Exploring a minibinder for a Nitrososphaerota transcriptional regulator

The target is a metal-dependent transcriptional regulator from Nitrososphaerota.

Target sequence: MPNIFVSRNLSKVESCYLKRIYTSVFEDGRQITSGDLARIFNVRTSSAIDVLKKLERKRYVKKERYGYVTLTRVGYNVAVELLHAHRVFEVFFVKNLGMSFSEACRAADDVDHIFDREVVARLCVYLKKPERCCHDRIIIHKGCGAKGR

Starting binder: SRSYSSKFRRRLRRLPKPPNPEDKEIILQVLSALARRASPSPSAARIIARIQERFGVSDDFRKEFEEELRRR

Predicted starting complex, target first:
């Protein structure tokens, strides 16, 4: 299957936003605004709003009351895939390539959004489906060999 | 992993790591995707080099794998 099957045609920046909204809202139980994201990524609020507008047009992000940001159902599933890829690559980079945790995280940000789901799933199986990443976050293994793939 | 030429399969088996042939293919798939999608990026180039060194994959062999994929 060619790489033109793009369930997530996302830039690095868009991918980082989806992952951060997911970890803040669904892992940490926090509410998050465009201002919070601007602070987190050290950018102007207008820049964060522009990224969020792109993600909203793609139907990945939605606004809630009081200016809070969350994920749509589709955005949630995309973020889960991105975090699976990110955390699998972090483990790969630390364990197999000897990267530091911070180096592995930066490297994973550069690559987690460019691979087909199948490639990530096969790498995950190669690593023996690690339960936790290098930052002790749970790796969710949906689709990684669960149904014949 | 299917439809690879006999020459390529022999070369694939000779890679020292990882020992499982399907795992060797996974490493090549990761390398090929990095080289195709991110080749101008300095960080991708560093990642490619480190993977190739770790697993004994030459530039020549990575390109041979890419050629095998085009034939599928």
């Amino acid at each position: 299957m060619p790489n033109i099957f793009v369930s997530r045609n996302l830039s690095k920046v868009e991918s980082c936003y989806l992952k951060r909204i997911y970890t803040s809202v669904f892992e940490d139980g926090r509410q998050i605004t465009s201002g919070d994201l601007a602070r987190i990524f050290n950018v102007r609020t207008s820049s964060a709003i522009d990224v969020l507008k792109k993600l909203e047009r793609k139907r990945y992000v939605k606004k809630e009351r009081y200016g809070y940001v969350t994920l749509t159902r589709v955005g949630y599933n995309v973020a889960v895939e991105l975090l699976h890829a990110h955390r699998v690559f972090e483990v790969f980079f630390v364990k197999n390539l000897g990267m530091s945790f911070s180096e592995a995280c930066r490297a994973a940000d550069d690559v987690d959004h460019i691979f087909d789901r199948e490639v990530v799933a096969r790498l995950c199986v190669y690593l023996k489906k690690p339960e936790r990443c290098c930052h002790d976050r749970i790796i969710i293994h949906k689709g990684c060999g669960a149904k014949g793939r | 992993s299917r439809s690879y030429s006999s020459k390529f399969r022999r070369r694939l088996r000779r890679l020292p790591k990882p020992p499982n042939p399907e795992d060797k293919e996974i490493i090549l798939q990761v390398l090929s995707a990095l080289a195709r999608r991110a080749s101008p990026s300095p960080s991708a180039a560093r990642i490619i080099a480190r993977i190739q060194e770790r697993f004994g994959v030459s530039d020549d062999f990575r390109k041979e794998f890419e050629e095998e994929l085009r034939r599928r």

Every structure here, and every verdict on whether a replacement strengthens, weakens or maintains binding, comes from computation rather than measurement.

What does Pro18→Ile + Ile51→Val + Arg54→Tyr do to the binder? Its loop residue Pro18 touches target Tyr126. On helix 3, Ile51 meets target Phe92 and Leu97, while Arg54 hydrogen-bonds to the target's Asn96 backbone.

Prediction: The candidate ranks far lower, so the starting design remains the incumbent, the best so far. Ile18 loses the loop contact, Val51 keeps both partners, and Tyr54 still bonds to target Asn96. The loop may matter, but no replacement is isolated.

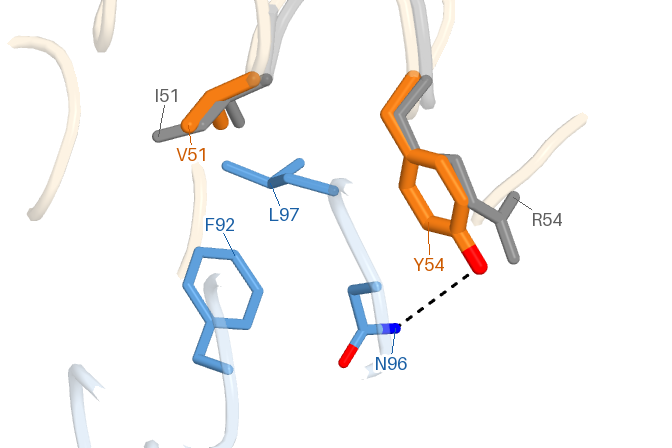
Arg54→Tyr + Ile51→Val beside target Phe92, Asn96 and Leu97, with old side chains gray, new ones orange and target residues blue. Here and below, any dashes link polar atoms that lie close in one sampled model; only those that persist from model to model count as bonds in the text.

How does Ile26→Ala + Ser43→Gly + Arg50→Ser fare? Ile26, on helix 2, touches target Arg122 and Leu123. On helix 3, Ser43 hydrogen-bonds to target Asp110, and Arg50 bonds to the target's Glu103 and Leu97 backbone.

Prediction: The modelled interface deteriorates. Ala26 reaches only target Arg122, and those polar bonds disappear, probably because the shorter side chains cannot span the gap.

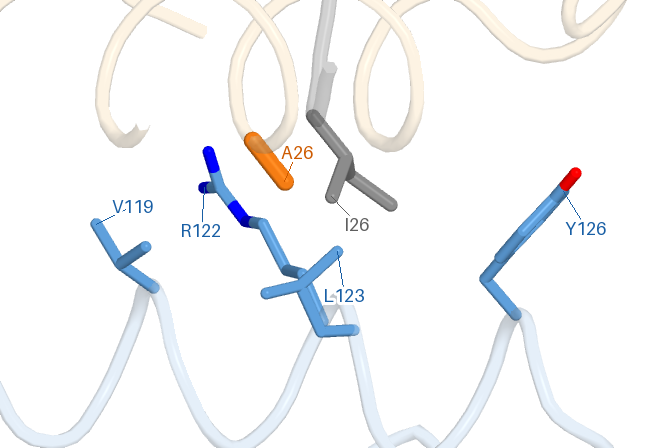
Ile26→Ala beside target Arg122 and Leu123.

What about Ile27→Leu + Arg37→Tyr + Arg54→Asn? On helix 2, Ile27 rests against target Phe92 and Arg37 hydrogen-bonds to the target's Ile114 backbone. Arg54 does likewise at target Asn96.

Prediction: This is a much poorer predicted binder. Nonpolar contacts persist, but both backbone bonds vanish, which may outweigh a new salt bridge from binder Arg46 to target Glu103.

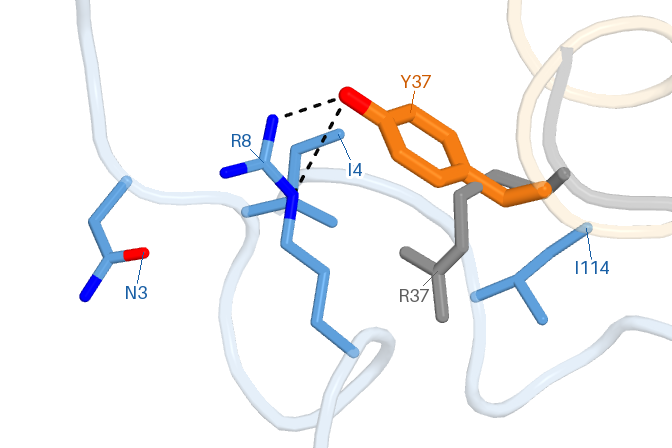
Arg37→Tyr near target Asn3, Ile4, Arg8 and Ile114.

What follows from Pro18→Phe + Arg36→Leu + Ile51→Tyr? Pro18 touches target Tyr126, Arg36 on helix 2 has no lasting partner, and Ile51 meets target Phe92 and Leu97.

Prediction: The predicted effect is negative. The binder docks differently, with Phe18 still on target Tyr126 but Tyr51 touching only target Leu97. A ring may be too bulky at position 51.

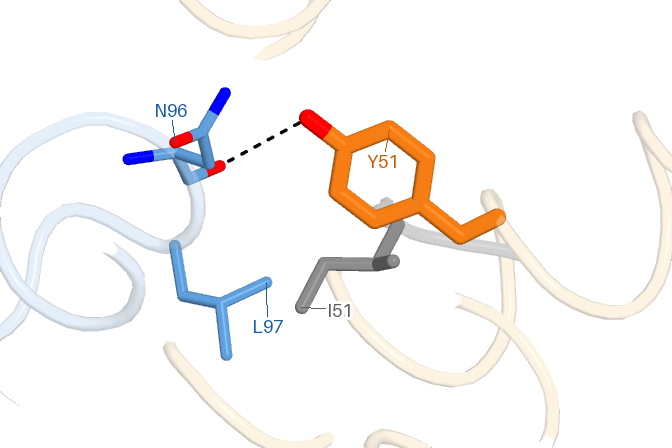
Ile51→Tyr near target Asn96 and Leu97, with the old binder overlaid on the new pose.

Where does Gln29→Met + Arg37→His + Arg54→Asn rank? Gln29, on helix 2, hydrogen-bonds to target Arg122, and the two arginines bond to the target backbone at Ile114 and Asn96.

Prediction: It ranks higher and becomes the incumbent, carrying all three replacements forward. Met29 lies along target Arg122, His37 touches target Phe5 and Ile114, and binder Leu69 reaches target Met1. Added nonpolar contact may explain the gain. Asn54 makes the backbone bond it lacked in the earlier candidate, suggesting that context matters.

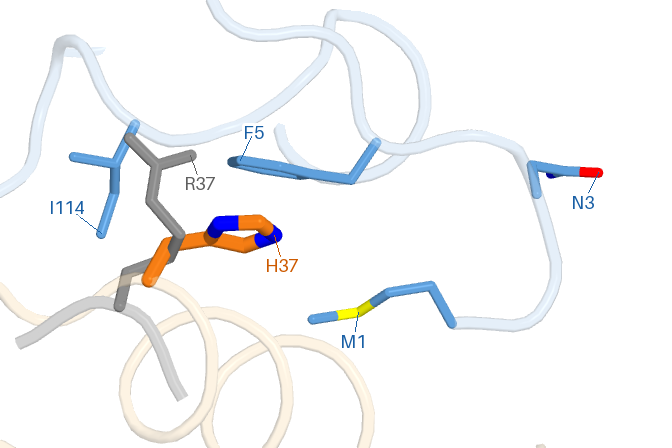
Arg37→His beside target Phe5 and Ile114.

What happens with Ile26→Val + Arg50→Glu? Ile26 contacts target Arg122 and Leu123, while Arg50 forms a salt bridge with target Glu103.

Prediction: The pair is predicted to be very harmful, and the binder can no longer be placed reliably. Repulsion between Glu50 and target Glu103 is a plausible cause.

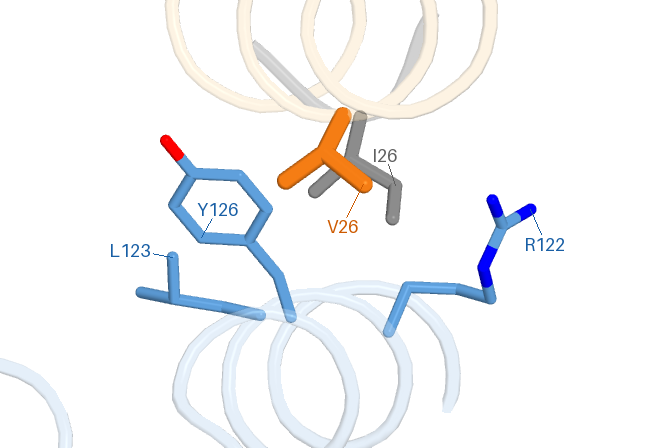
Ile26→Val near target Arg122, Leu123 and Tyr126.

How does Met29→Phe + Arg36→Met + Ile51→Leu compare? Met29 lies against target Arg122, Arg36 grazes target Met1, and Ile51 meets target Phe92 and Leu97.

Prediction: It is a poorer predicted binder. Phe29 and Leu51 keep the same partners, Met36 has none, and binder Arg50 adds contact with target Leu97. These contacts do not explain the decline.

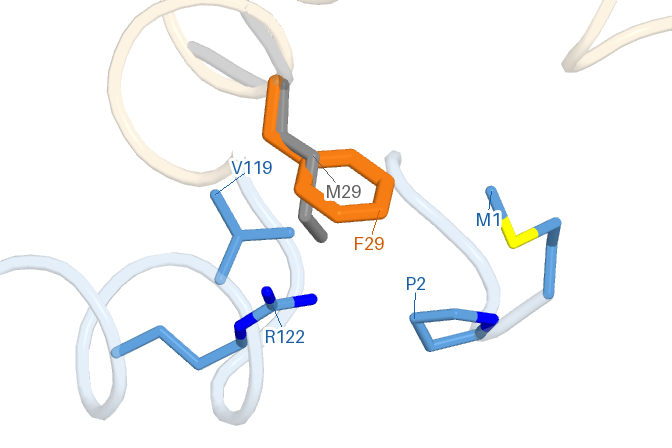
Met29→Phe beside target Val119 and Arg122.

What comes of Glu25→Asp + Arg36→Asn + Ile51→Phe? Glu25, on helix 2, forms a salt bridge with target Arg122. Arg36 skims target Met1, and Ile51 touches target Phe92 and Leu97.

Prediction: The modelled interface deteriorates sharply. The binder shifts, Asp25 and Asn36 lack partners, and its Met29 and Asn54 lose contacts too. Phe51 misses target Phe92, as tyrosine did. Aspartate may be too short, and the ring too large.

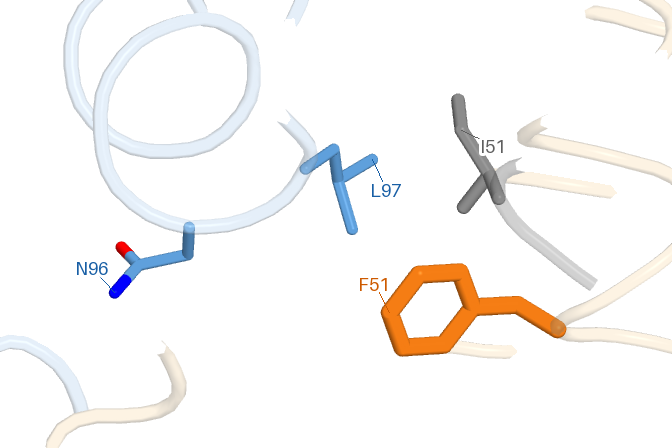
Ile51→Phe near target Asn96 and Leu97, with the old binder overlaid on the new pose.

And Glu22→Val + Ile27→Leu + Arg36→Glu? Along helix 2, Glu22 brushes target Arg122, Ile27 rests on target Phe92, and Arg36 grazes target Met1.

Prediction: The predicted effect is strongly negative. Val22 stays marginal, Leu27 and Glu36 hold no lasting contact, and binder Phe55 and Leu69 leave target Asn96 and Met1. Leucine may fit less well, though it reached target Phe92 in an earlier candidate.

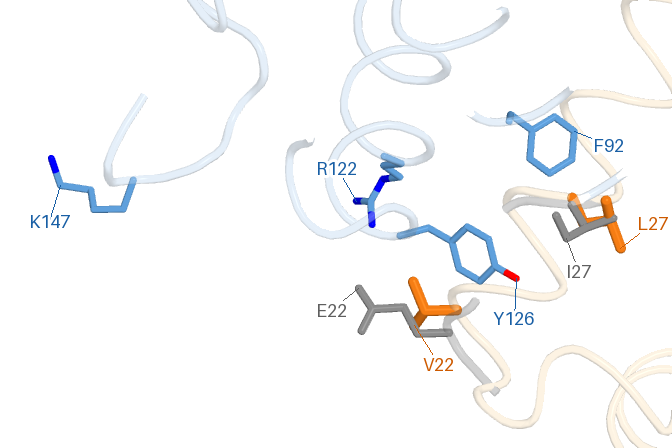
Glu22→Val + Ile27→Leu near target Phe92, Arg122 and Tyr126.

What does Ile26→Ala + Ala33→Thr bring? Ile26 touches target Arg122 and Leu123, and Ala33, also on helix 2, meets target Phe5 and Phe115.

Prediction: The modelled interface improves, and both replacements join the incumbent. Thr33 touches target Ile114 and Phe115. Ala26 gives up target Leu123, but binder Ile27 and Phe55 gain target Tyr126, and Met29 gains target Val119. The helices may settle more snugly, although neither replacement can be credited alone.

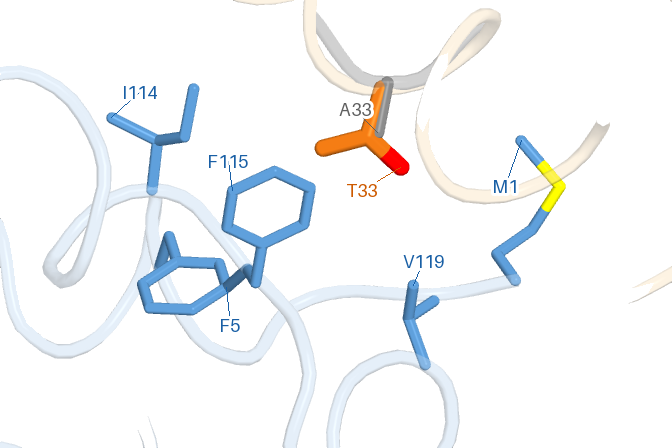
Ala33→Thr beside target Phe5, Ile114 and Phe115.

How about Ala26→Glu + Thr33→Leu + Ser43→Gly? Ala26 contacts target Arg122, Thr33 meets target Ile114 and Phe115, and Ser43 hydrogen-bonds to target Asp110.

Prediction: The candidate ranks much lower. The binder shifts: Glu26 takes over Glu25's salt bridge to target Arg122, Leu33 moves to target Glu118 and Val119, and Gly43 loses the hydrogen bond. Binder Val30 also leaves target Phe89. New charge pairs apparently cannot make up for the disturbed fit.

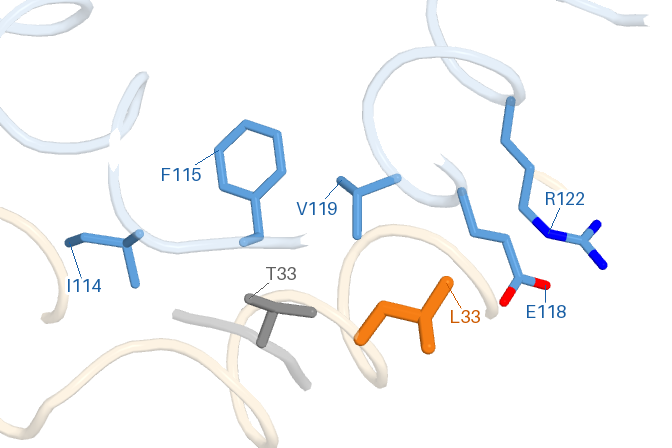
Thr33→Leu near target Ile114, Phe115, Glu118 and Val119.

What is the effect of Asn20→Tyr + Leu34→Val + Ile47→Phe? Loop residue Asn20 grazes target Arg149. Leu34 on helix 2 meets target Val111 and Phe115, and Ile47 on helix 3 meets target Phe93 and Ala107.

Prediction: This is a far poorer predicted binder, with no dependable placement. Shrinking one hydrophobic side chain while enlarging another may spoil the match in shape.

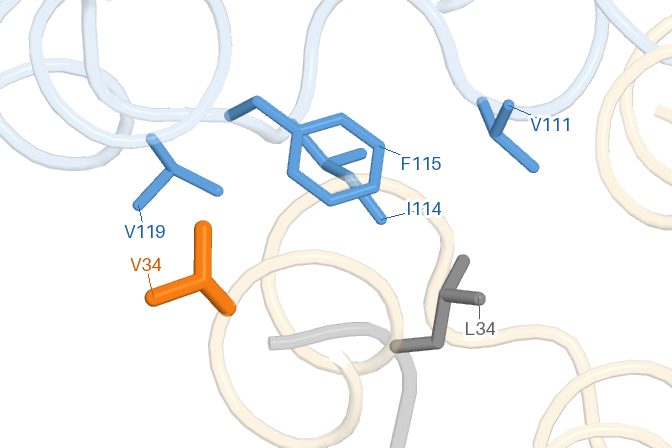
Leu34→Val near target Val111 and Phe115, with the candidate overlaid on the incumbent's pose.

How does Ile47→Lys + Asn54→Gln turn out? Ile47 sits against target Phe93 and Ala107, and Asn54 bonds to the target's Asn96 backbone.

Prediction: It is predicted to be highly harmful. The binder adopts another orientation, with Lys47 on target Leu97 and Gln54 unengaged. The nonpolar patch probably accommodates a charge poorly.

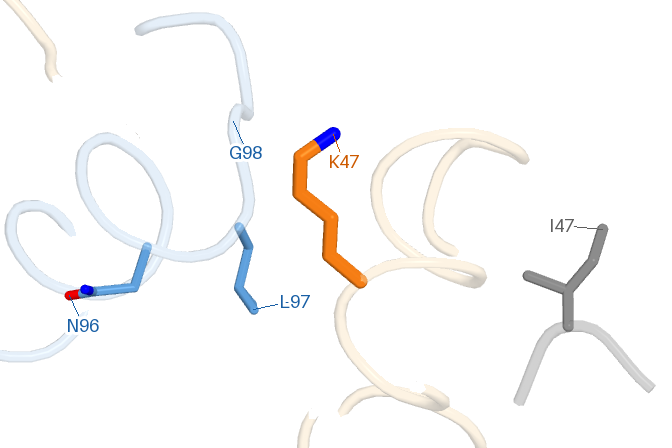
Ile47→Lys near target Asn96, Leu97 and Gly98, with the old binder overlaid on the new pose.

Where does Ala26→Val + Arg50→Gln land? Ala26 touches target Arg122, while Arg50 engages target Leu97, Met99 and Glu103.

Prediction: The pair is predicted to be harmless, ranking about level, and the incumbent stays. Val26 adds target Leu123, Gln50 only skims target Leu97 and Met99, and binder Ile27 and Phe55 leave target Tyr126. Either gains and losses cancel, or arginine's bonds matter less than they appear to.

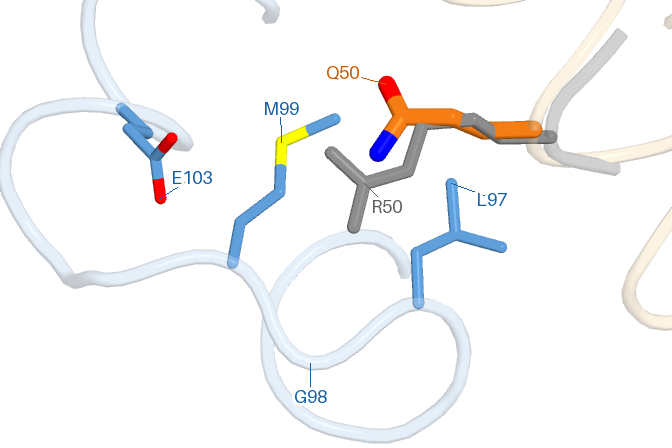
Arg50→Gln beside target Leu97, Met99 and Glu103.

What about Asn20→Asp + Met29→Asn + Arg50→Tyr? Asn20 brushes target Arg149, Met29 lies on target Val119 and Arg122, and Arg50 bonds to target Leu97 and Glu103.

Prediction: The candidate ranks far lower, and its docking is uncertain. Since glutamine was tolerated at position 50, tyrosine's bulk or the loss of methionine's nonpolar surface may matter more than the missing charge.

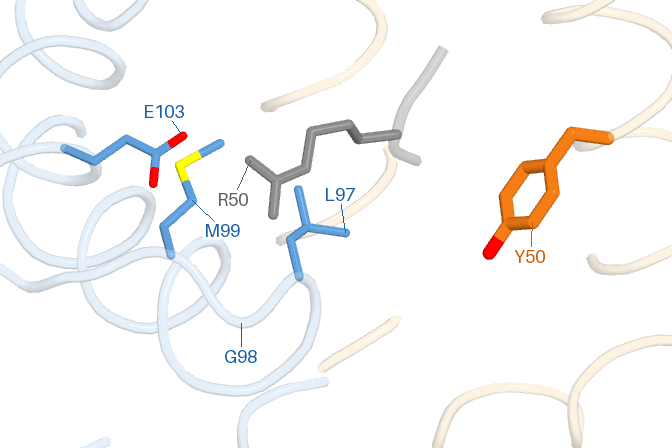
Arg50→Tyr near target Leu97, Met99 and Glu103, with the candidate overlaid on the incumbent's pose.

How does Glu25→Asn + Val30→Ile fare? Glu25 pairs with target Arg122, and Val30, on helix 2, meets target Phe89 and Phe115.

Prediction: The predicted effect is negative. Ile30 adds target Leu123, but Asn25 hardly reaches target Arg122, and binder Ile27 and Met29 lose target Tyr126 and Arg122, respectively. The missing salt bridge plausibly contributes, as with aspartate here.

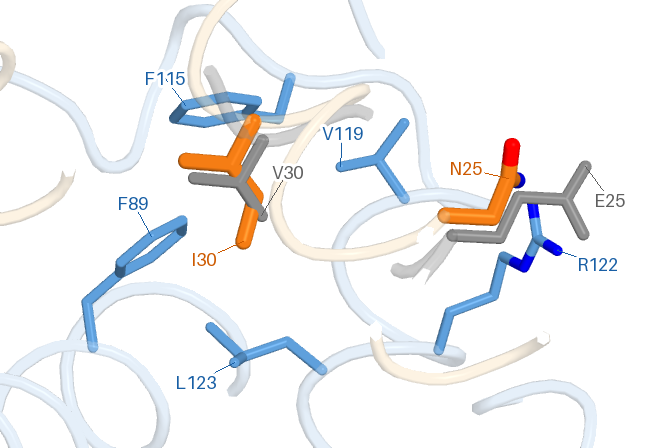
Val30→Ile + Glu25→Asn near target Phe89, Phe115, Arg122 and Leu123.

What happens with Ile27→Thr + Ile47→Glu + Asn54→Ala? Ile27 touches target Phe92 and Tyr126, Ile47 meets target Phe93 and Ala107, and Asn54 bonds to target Asn96.

Prediction: A much poorer predicted binder results, without a trustworthy arrangement on the target. Polar groups facing aromatic surfaces are a likely cause, and alanine cannot supply asparagine's hydrogen bond.

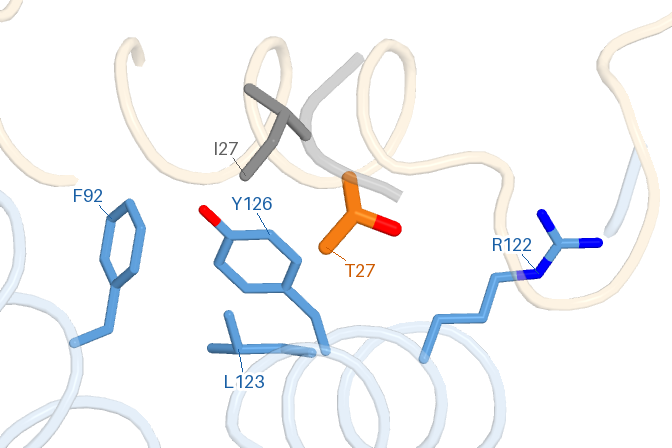
Ile27→Thr beside target Phe92 and Tyr126.

What does Glu22→Tyr + Asp23→Asn + Ile51→Pro do? Glu22 grazes target Arg122, neighbouring Asp23 touches target Tyr126 and pairs with target Arg149, and Ile51 meets target Phe92 and Leu97.

Prediction: The predicted effect is severely negative, and no reliable complex emerges. Proline probably disrupts helix 3, and Asn23 lacks the charge for a salt bridge.

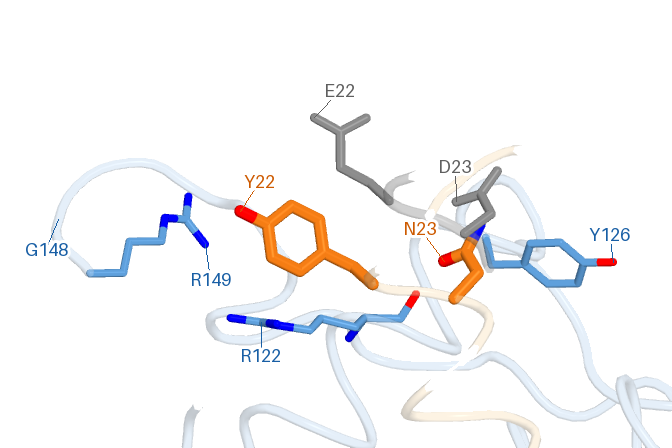
Glu22→Tyr + Asp23→Asn near target Arg122, Tyr126 and Arg149.

The best design overall carries Ile26→Ala + Gln29→Met + Ala33→Thr + Arg37→His + Arg54→Asn. It is a better predicted binder than the start, with a confidently modelled interface.

Final binder: SRSYSSKFRRRLRRLPKPPNPEDKEAILMVLSTLARHASPSPSAARIIARIQENFGVSDDFRKEFEEELRRR

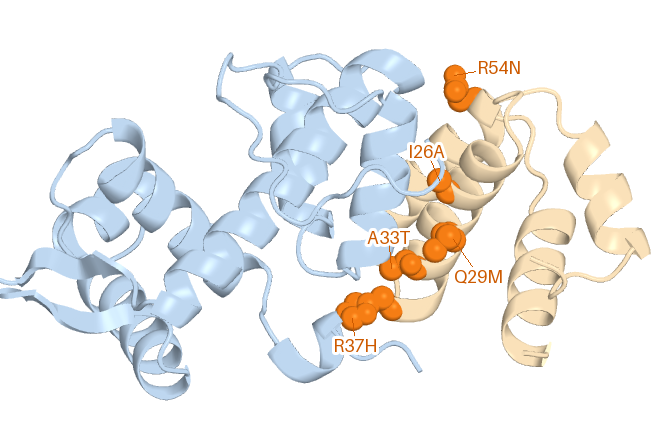
The final complex, with the target pale blue, the binder pale orange and side chains that differ from the start as orange spheres.

For this target, the predictions favor two helices presenting a closely fitted hydrophobic face. Binder Ile27, Val30, Leu34, Ile47, Ile51 and Phe55 cover a surface built around target Phe89, Phe92, Phe93, Leu97 and Phe115. Alongside them, the favored combination has a small nonpolar residue at 26, methionine at 29, threonine at 33 and histidine at 37.

Around that face, the predictions favor acidic binder residues at 23 and 25 for target Arg149 and Arg122, and hydrogen-bond donors at 43 and 54 for target Asp110 and the Asn96 backbone. Arginine suits position 50, though glutamine is tolerated together with Val26.

They disfavor charges at binder position 47, aromatic rings at 47 or 51, proline at 51, glutamate at 50 and shorter side chains at 25 or 43. Even candidates swapping isoleucine for leucine at 27 or 51 rank lower. Because the replacements always come in groups, each single-position preference remains an inference.